Substitutions in a minibinder against a streptococcal Novel toxin 15 domain-containing protein

Target sequence: MQFNRNAKHDADEFSRQLKNQQDGMNKLTVEDYVKNRGDYLANGRSSAGNAAQQAARDNAYNNKVSELLSNETVDSLEEAERQAKNWLDTQAALHDPDQVAGGFMNNVTGVGDAGVNSSIGSQWKTRIGAVDEVVDEIVRTTPYDNLSKIYLDVKLVP

Starting binder sequence: MKSLREQREENLARARELYARAEGPEGRSEAFLAEARAFFEEVRDFFYDHSDAFVMLRQGPGADEAIYSKNQLRRIVKELERELAQ

Structure prediction before any mutation:
Amino acid sequence: MQFNRNAKHDADEFSRQLKNQQDGMNKLTVEDYVKNRGDYLANGRSSAGNAAQQAARDNAYNNKVSELLSNETVDSLEEAERQAKNWLDTQAALHDPDQVAGGFMNNVTGVGDAGVNSSIGSQWKTRIGAVDEVVDEIVRTTPYDNLSKIYLDVKLVP
Amino acid sequence: MKSLREQREENLARARELYARAEGPEGRSEAFLAEARAFFEEVRDFFYDHSDAFVMLRQGPGADEAIYSKNQLRRIVKELERELAQ
């Protein structure tokens, strides 16, 4: 499944986020996907994952502060905190995969470039239909108790 | 080297042969299921490299492998038929 990188986005960051969404998606059973995709279609993105998003942001902030203090160029804790906060404002909490693609609302694995995350999320809207078609067919042709024992197996290509 | 069309034709011929056997009495035999698994591993990279829209599936522990294998073979046959019709 091909995703397109905007030329202004860093290639390593794009590949990193896409790989993380691939790995997260391939942990979903058909049963997980049906439930989460159905919830998204009915209700949109869930705000119930806010605690997981805040925990990921707090962890990223603390790690950035520690990095800045141990690296060199900041002269004080206050400057490290200011730089960490400014950096965090460029970051989004990463769902792996995106809730639009059947991700769990509380599966937040860290932070990453917000522009890249938004671009991948937007591109799911025109691609997720292929997954919906496969899953709908499997639901029709498979005993219910097997749906928790069959996994997605996608490759997301930059 | 084989062309992409020739590779699709070979994969289709093999998928059709396996699907016919999956519908028959041997479709639950361990020998057939092992052959189907080997085929799925062989074509997984082919679909990753040459089919942007086709979604593979993976069987986990405890699934009915005969039902899974038959359904997966049907999907592979239909996708290759669609691609070759273009």

The site on this Streptococcus Novel toxin 15 domain-containing protein combines a helical face (A130, V131, V134, E137, I138, T141), a strand (I150 to D153) and their flanking residues. The 86-residue binder pairs its own strand with the target's through the backbones of M56 and R58. Its following loop meets target N146 and K149, its second helix reaches target D153 to K155, and its third lies along the helical face. Everything said here about structures, outcomes and binding comes from computational prediction rather than measurement.

Each step modifies the baseline, the best design so far, and is compared with it. Step 1 is G62E/A63Q, in the binder loop, where the G62 backbone hydrogen-bonds to target K149 and A63 grazes N146 and K149. The variant ranks lower and is dropped. E62 rests against K149 without the hydrogen bond, and Q63 meets target I150. Binder D64 loses its backbone bond to N146, and binder Y68 leaves I150. The loop probably shifts, though the effects of the two substitutions cannot be separated here.

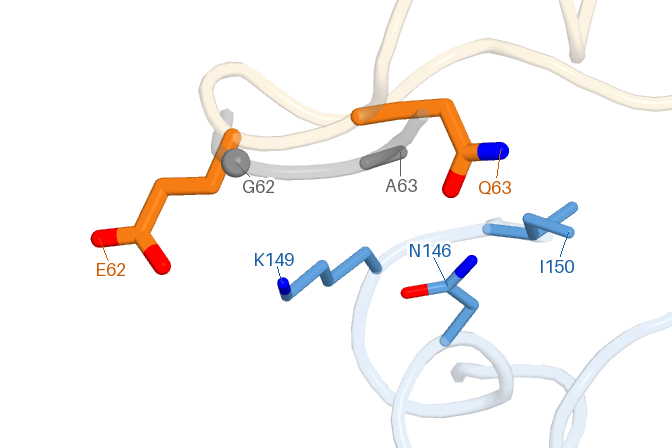
Binder G62E/A63Q near target N146, K149 and I150, with old side chains gray, new ones orange and target residues blue. Throughout, dashed lines are the polar contacts of just the one model drawn; the discussion ignores those that don't recur across predictions.

Step 2, E9A, alters a first-helix residue with no lasting target contact. The rank is about the same, and the baseline stays. A9 makes no steady contact either. Elsewhere, binder R74 gains a hydrogen bond to target T141 while D64 loses its bond to target N146.

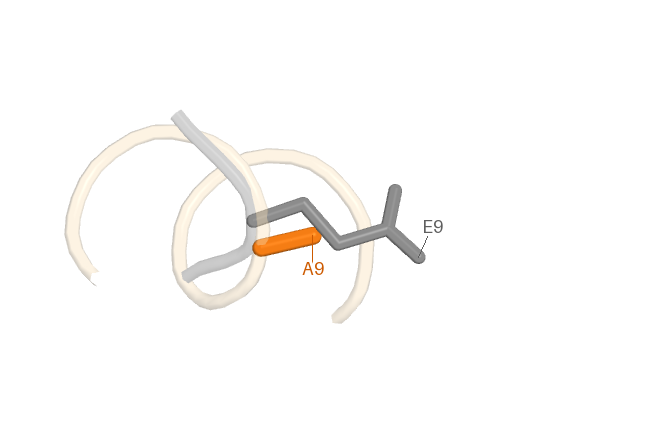
Binder E9A, with no target residue near enough to draw.

Step 3 is A34R/M56F. A34, in the second helix, does not engage the target, while M56 lies against target D153 and pairs with its backbone. This design ranks far higher and becomes the baseline. R34 stays out of contact and F56 keeps the methionine's interactions. Binder N71 now touches target I138, and R58 leaves D153. A stiffer, broader aromatic side chain may support the strand pairing, but the contacts do not explain so large a gain, and neither substitution can take sole credit.

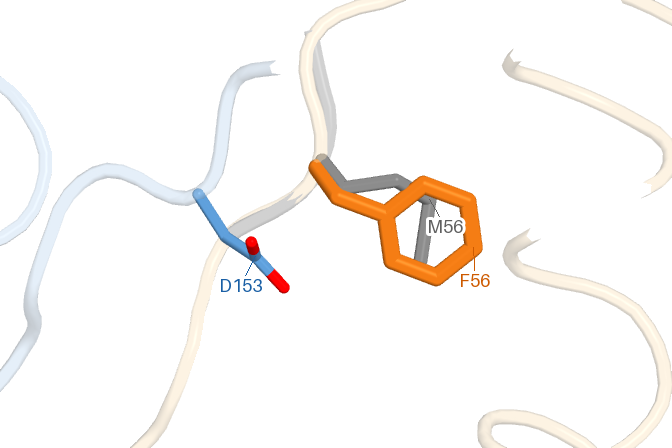
Binder M56F beside target D153.

In step 4, R58K replaces a strand arginine that hydrogen-bonds to the backbones of target N26 and Y151 and leans on Y151. The ranking hardly moves, and R58 is retained. Lysine keeps only the backbone pairing with Y151, suggesting that the arginine's side-chain contacts add little.

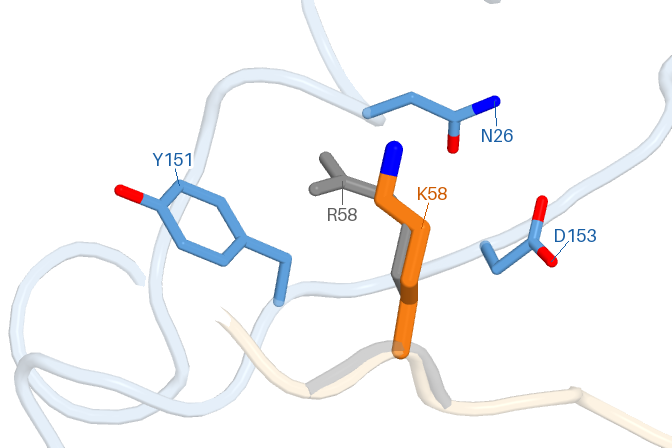
Binder R58K with target N26, Y151 and D153.

Step 5 is Y48R/L57F. Y48, in the second helix, covers target D153, V154 and K155 and hydrogen-bonds to D153. L57, on the strand, sits among target V134, I138, I150 and L152. The pair ranks far lower and is discarded. R48 touches only K155, a like charge, whereas F57 keeps the leucine's partners and adds target V30 and V135. Lost aromatic packing, crowding of the hydrophobic pocket or both could be responsible.

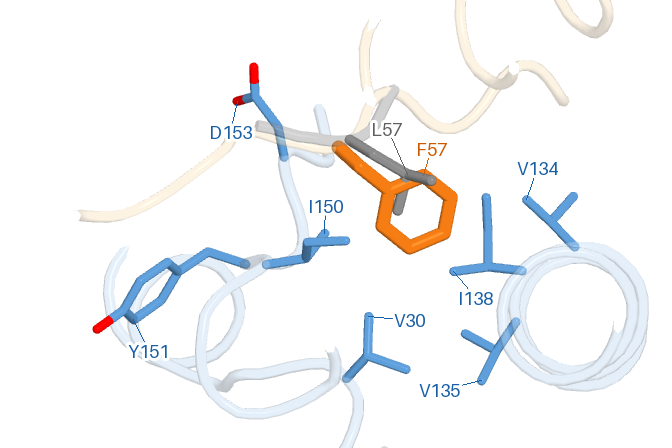
Binder L57F among target V30, V134, V135, I138 and I150.

Step 6, F56L/L57R, changes the strand residues that face target D153 and the hydrophobic pocket, respectively. It ranks far lower, leaving the baseline in place. L56 keeps the backbone pairing but no longer packs against D153, and R57 reaches I138 and I150 but loses V134 and L152. A charge among nonpolar side chains is probably costly, although F56L may contribute.

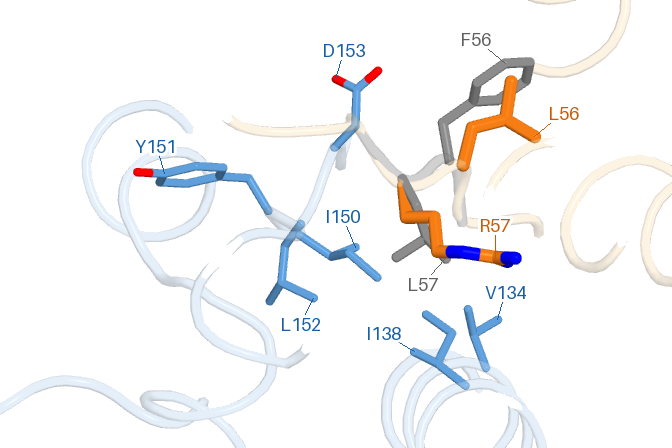
Binder F56L/L57R with target V134, I138 and I150 to D153.

Step 7 is Y48V/K78R. Y48 spans target D153 to K155, and K78, in the third helix, only brushes target E137. The result ranks lower and is not kept. V48 reaches K155 alone, while R78 forms a salt bridge with E137. A plausible reading is that valine is too short to replace the ring and the new bridge does not compensate.

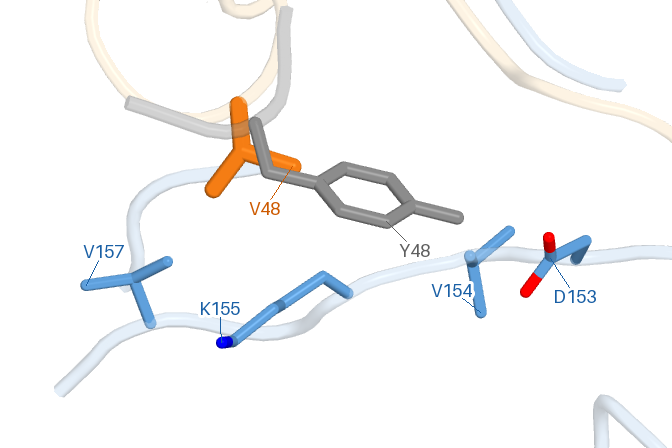
Binder Y48V with target D153, V154, K155 and V157.

Step 8 applies G62E alone to the glycine whose backbone bonds to target K149. The design ranks far lower, so glycine stays. As in step 1, that bond gives way to simple contact, and binder D64 and Y68 lose their interactions with target N146 and I150. Those losses therefore do not require A63Q. The loop may depend on a backbone conformation that glycine adopts most easily.

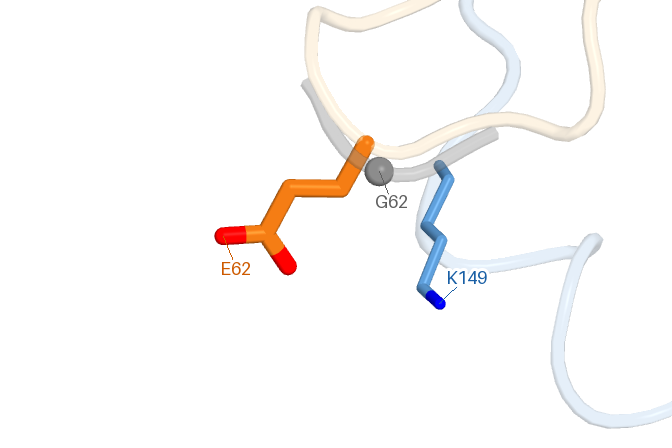
Binder G62E beside target K149.

Step 9, G62Q, puts a neutral side chain at the same position next to target K149. It too ranks far lower and is set aside. Q62 touches K149 without the backbone bond, while contacts elsewhere persist. Negative charge thus cannot be the whole explanation, and the loss of glycine's small size or flexibility fits both replacements.

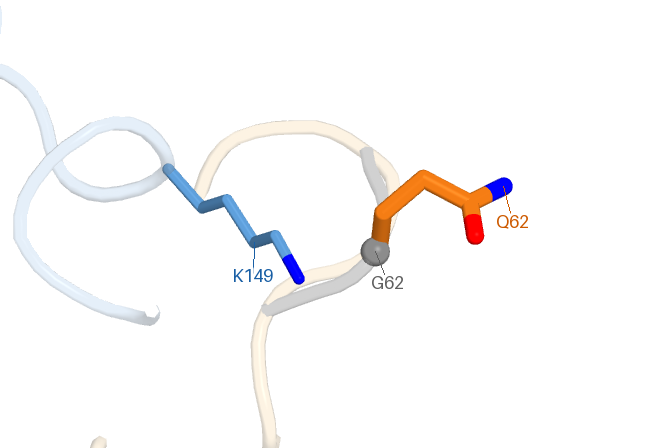
Binder G62Q beside target K149.

In step 10, Y48F removes the hydroxyl from the tyrosine that hydrogen-bonds to target D153 and covers D153 to K155. The variant ranks higher and is carried forward as the baseline. F48 gives up the hydrogen bonds but preserves the packing, and binder V55 gains contact with target V154. The ring appears to be the useful part, consistent with the designs carrying R48 or V48. The hydroxyl's bonds may not repay the cost of removing it from water.

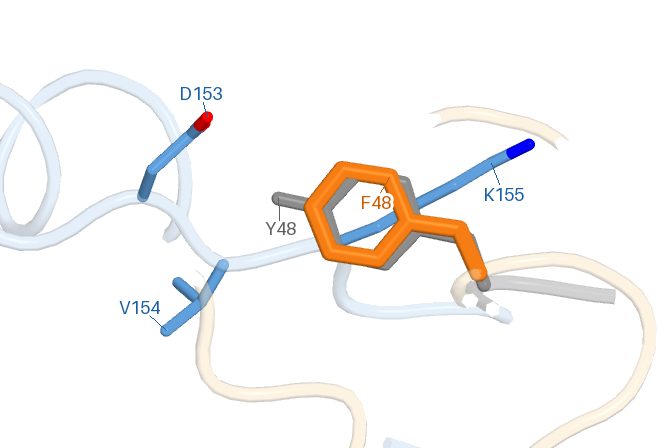
Binder Y48F against target D153, V154 and K155.

Step 11 is N71P, in the third helix, where asparagine touches target I138 and hydrogen-bonds to T141 and T142. A lower rank follows, and N71 remains. Proline only skims target E137, I138 and T141. Its side chain cannot make those hydrogen bonds, and it may also distort the helix.

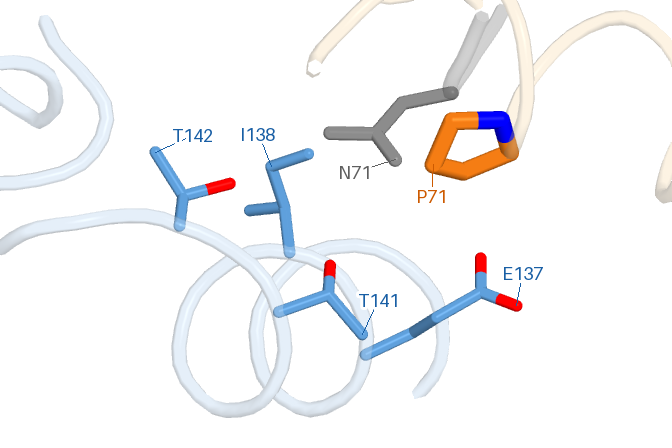
Binder N71P near target E137, I138, T141 and T142.

Step 12, F54H, changes a loop residue with no consistent target partner. The design ranks about level with the baseline and is not adopted. H54 meets target M1, and binder R44, A53 and N71 pick up packing contacts. Meanwhile, binder L57, D64 and N71 lose interactions with target I150, N146 and I138, respectively. These shifts may simply offset one another.

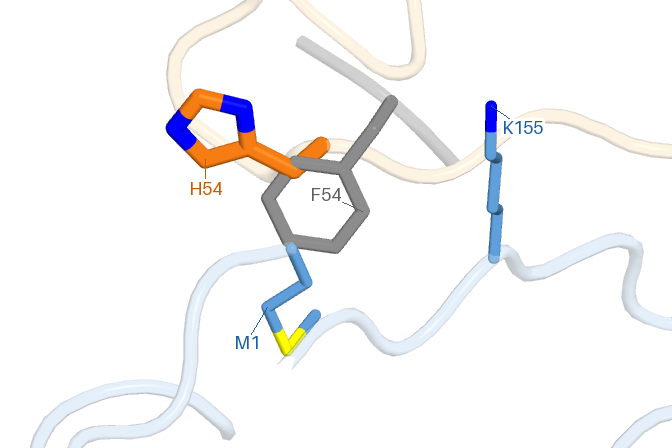
Binder F54H with target M1 and K155.

Step 13 is Q7I/F56V. Q7, in the first helix, has no stable target contact, while F56 pairs with and rests on target D153. The combination ranks far lower and is dropped. I7 remains out of contact and V56 keeps the same interactions, so the contacts offer no explanation. The smaller side chain at 56 is a possible cause, but an effect of Q7I cannot be excluded.

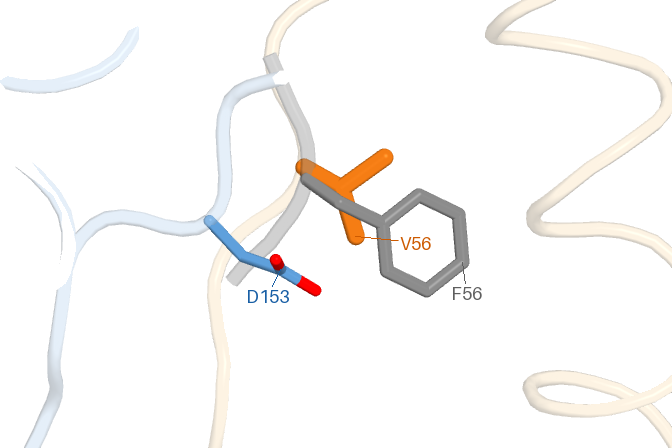
Binder F56V beside target D153.

In step 14, A63D replaces a loop alanine that lies against target K149 in the baseline. It ranks far lower, and alanine is kept. D63 holds no steady contact, even with that oppositely charged lysine. Binder D64 and N71 lose hydrogen bonds to target N146 and T141, and Y68 leaves target I150, suggesting that the larger, charged residue displaces the loop and the adjoining helix.

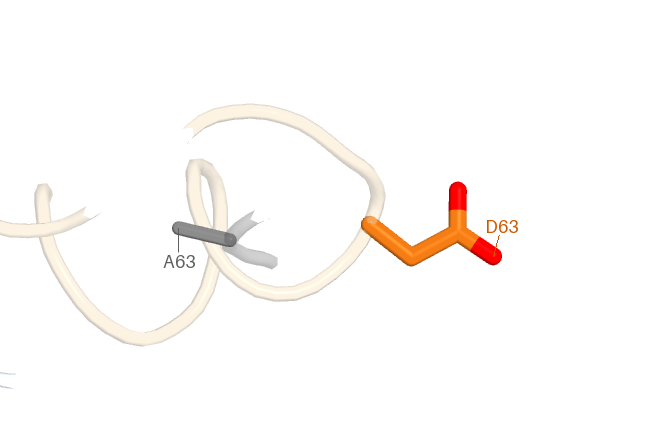
Binder A63D, with the old binder laid onto the new pose and no target residue near enough to draw.

Step 15 applies F56L alone to the strand residue resting on target D153. The variant ranks lower, and the baseline stands. L56 keeps both the backbone bond and the packing, but binder V55 and N71 lose contact with target V154 and I138. Phenylalanine may seat the strand in a way that also helps other parts of the interface close.

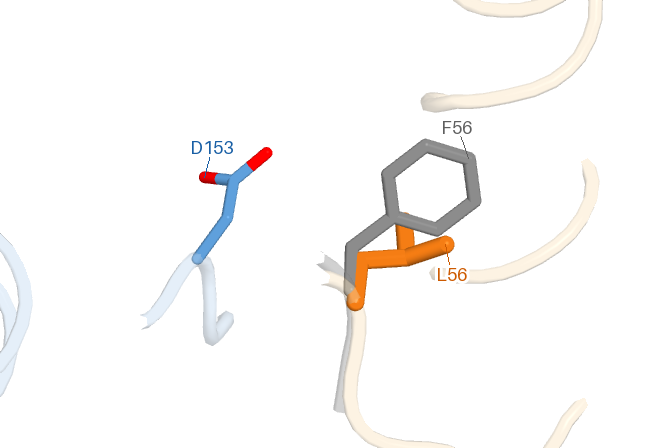
Binder F56L beside target D153.

The best design overall comes from step 10 and carries A34R/Y48F/M56F. It ranks far higher than the start, and its interface is predicted with confidence.

Final binder sequence: MKSLREQREENLARARELYARAEGPEGRSEAFLREARAFFEEVRDFFFDHSDAFVFLRQGPGADEAIYSKNQLRRIVKELERELAQ

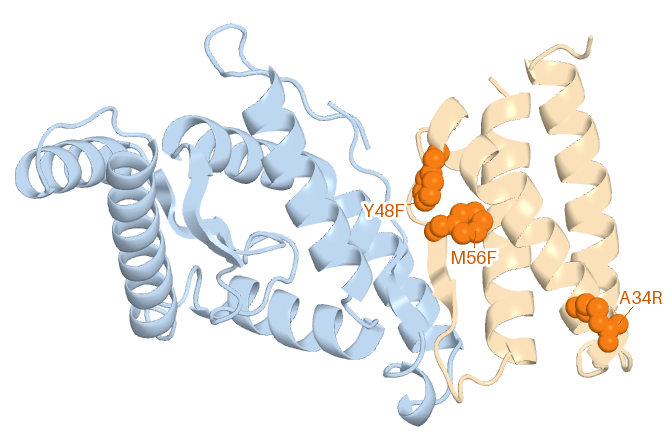
The final complex, with the target pale blue, the binder pale orange and the side chains of A34R/Y48F/M56F as orange spheres.

The predictions favor a binder strand that pairs with the backbone of target Y151 and D153, with L57 in the pocket formed by target V134, I138, I150 and L152. They favor phenylalanine at binder position 48, across target D153 to K155, and at 56, against D153, while 58 accepts arginine or lysine. The binder loop does best with small residues, G62 and A63, beside target K149. Around this core, binder N71 hydrogen-bonds to target T141 and T142. Salt bridges join binder R44 to target D153, D49 to K155, and R74 and K78 to E137, although their individual value is untested.

The predictions disfavor glutamate or glutamine at binder position 62, aspartate at 63, proline at 71 and leucine at 56. Arginine or valine at 48, valine at 56 and phenylalanine or arginine at 57 also look best avoided, though each appears only alongside another substitution. Aromatic packing and an undisturbed loop seem to matter more to predicted binding than extra polar contacts do.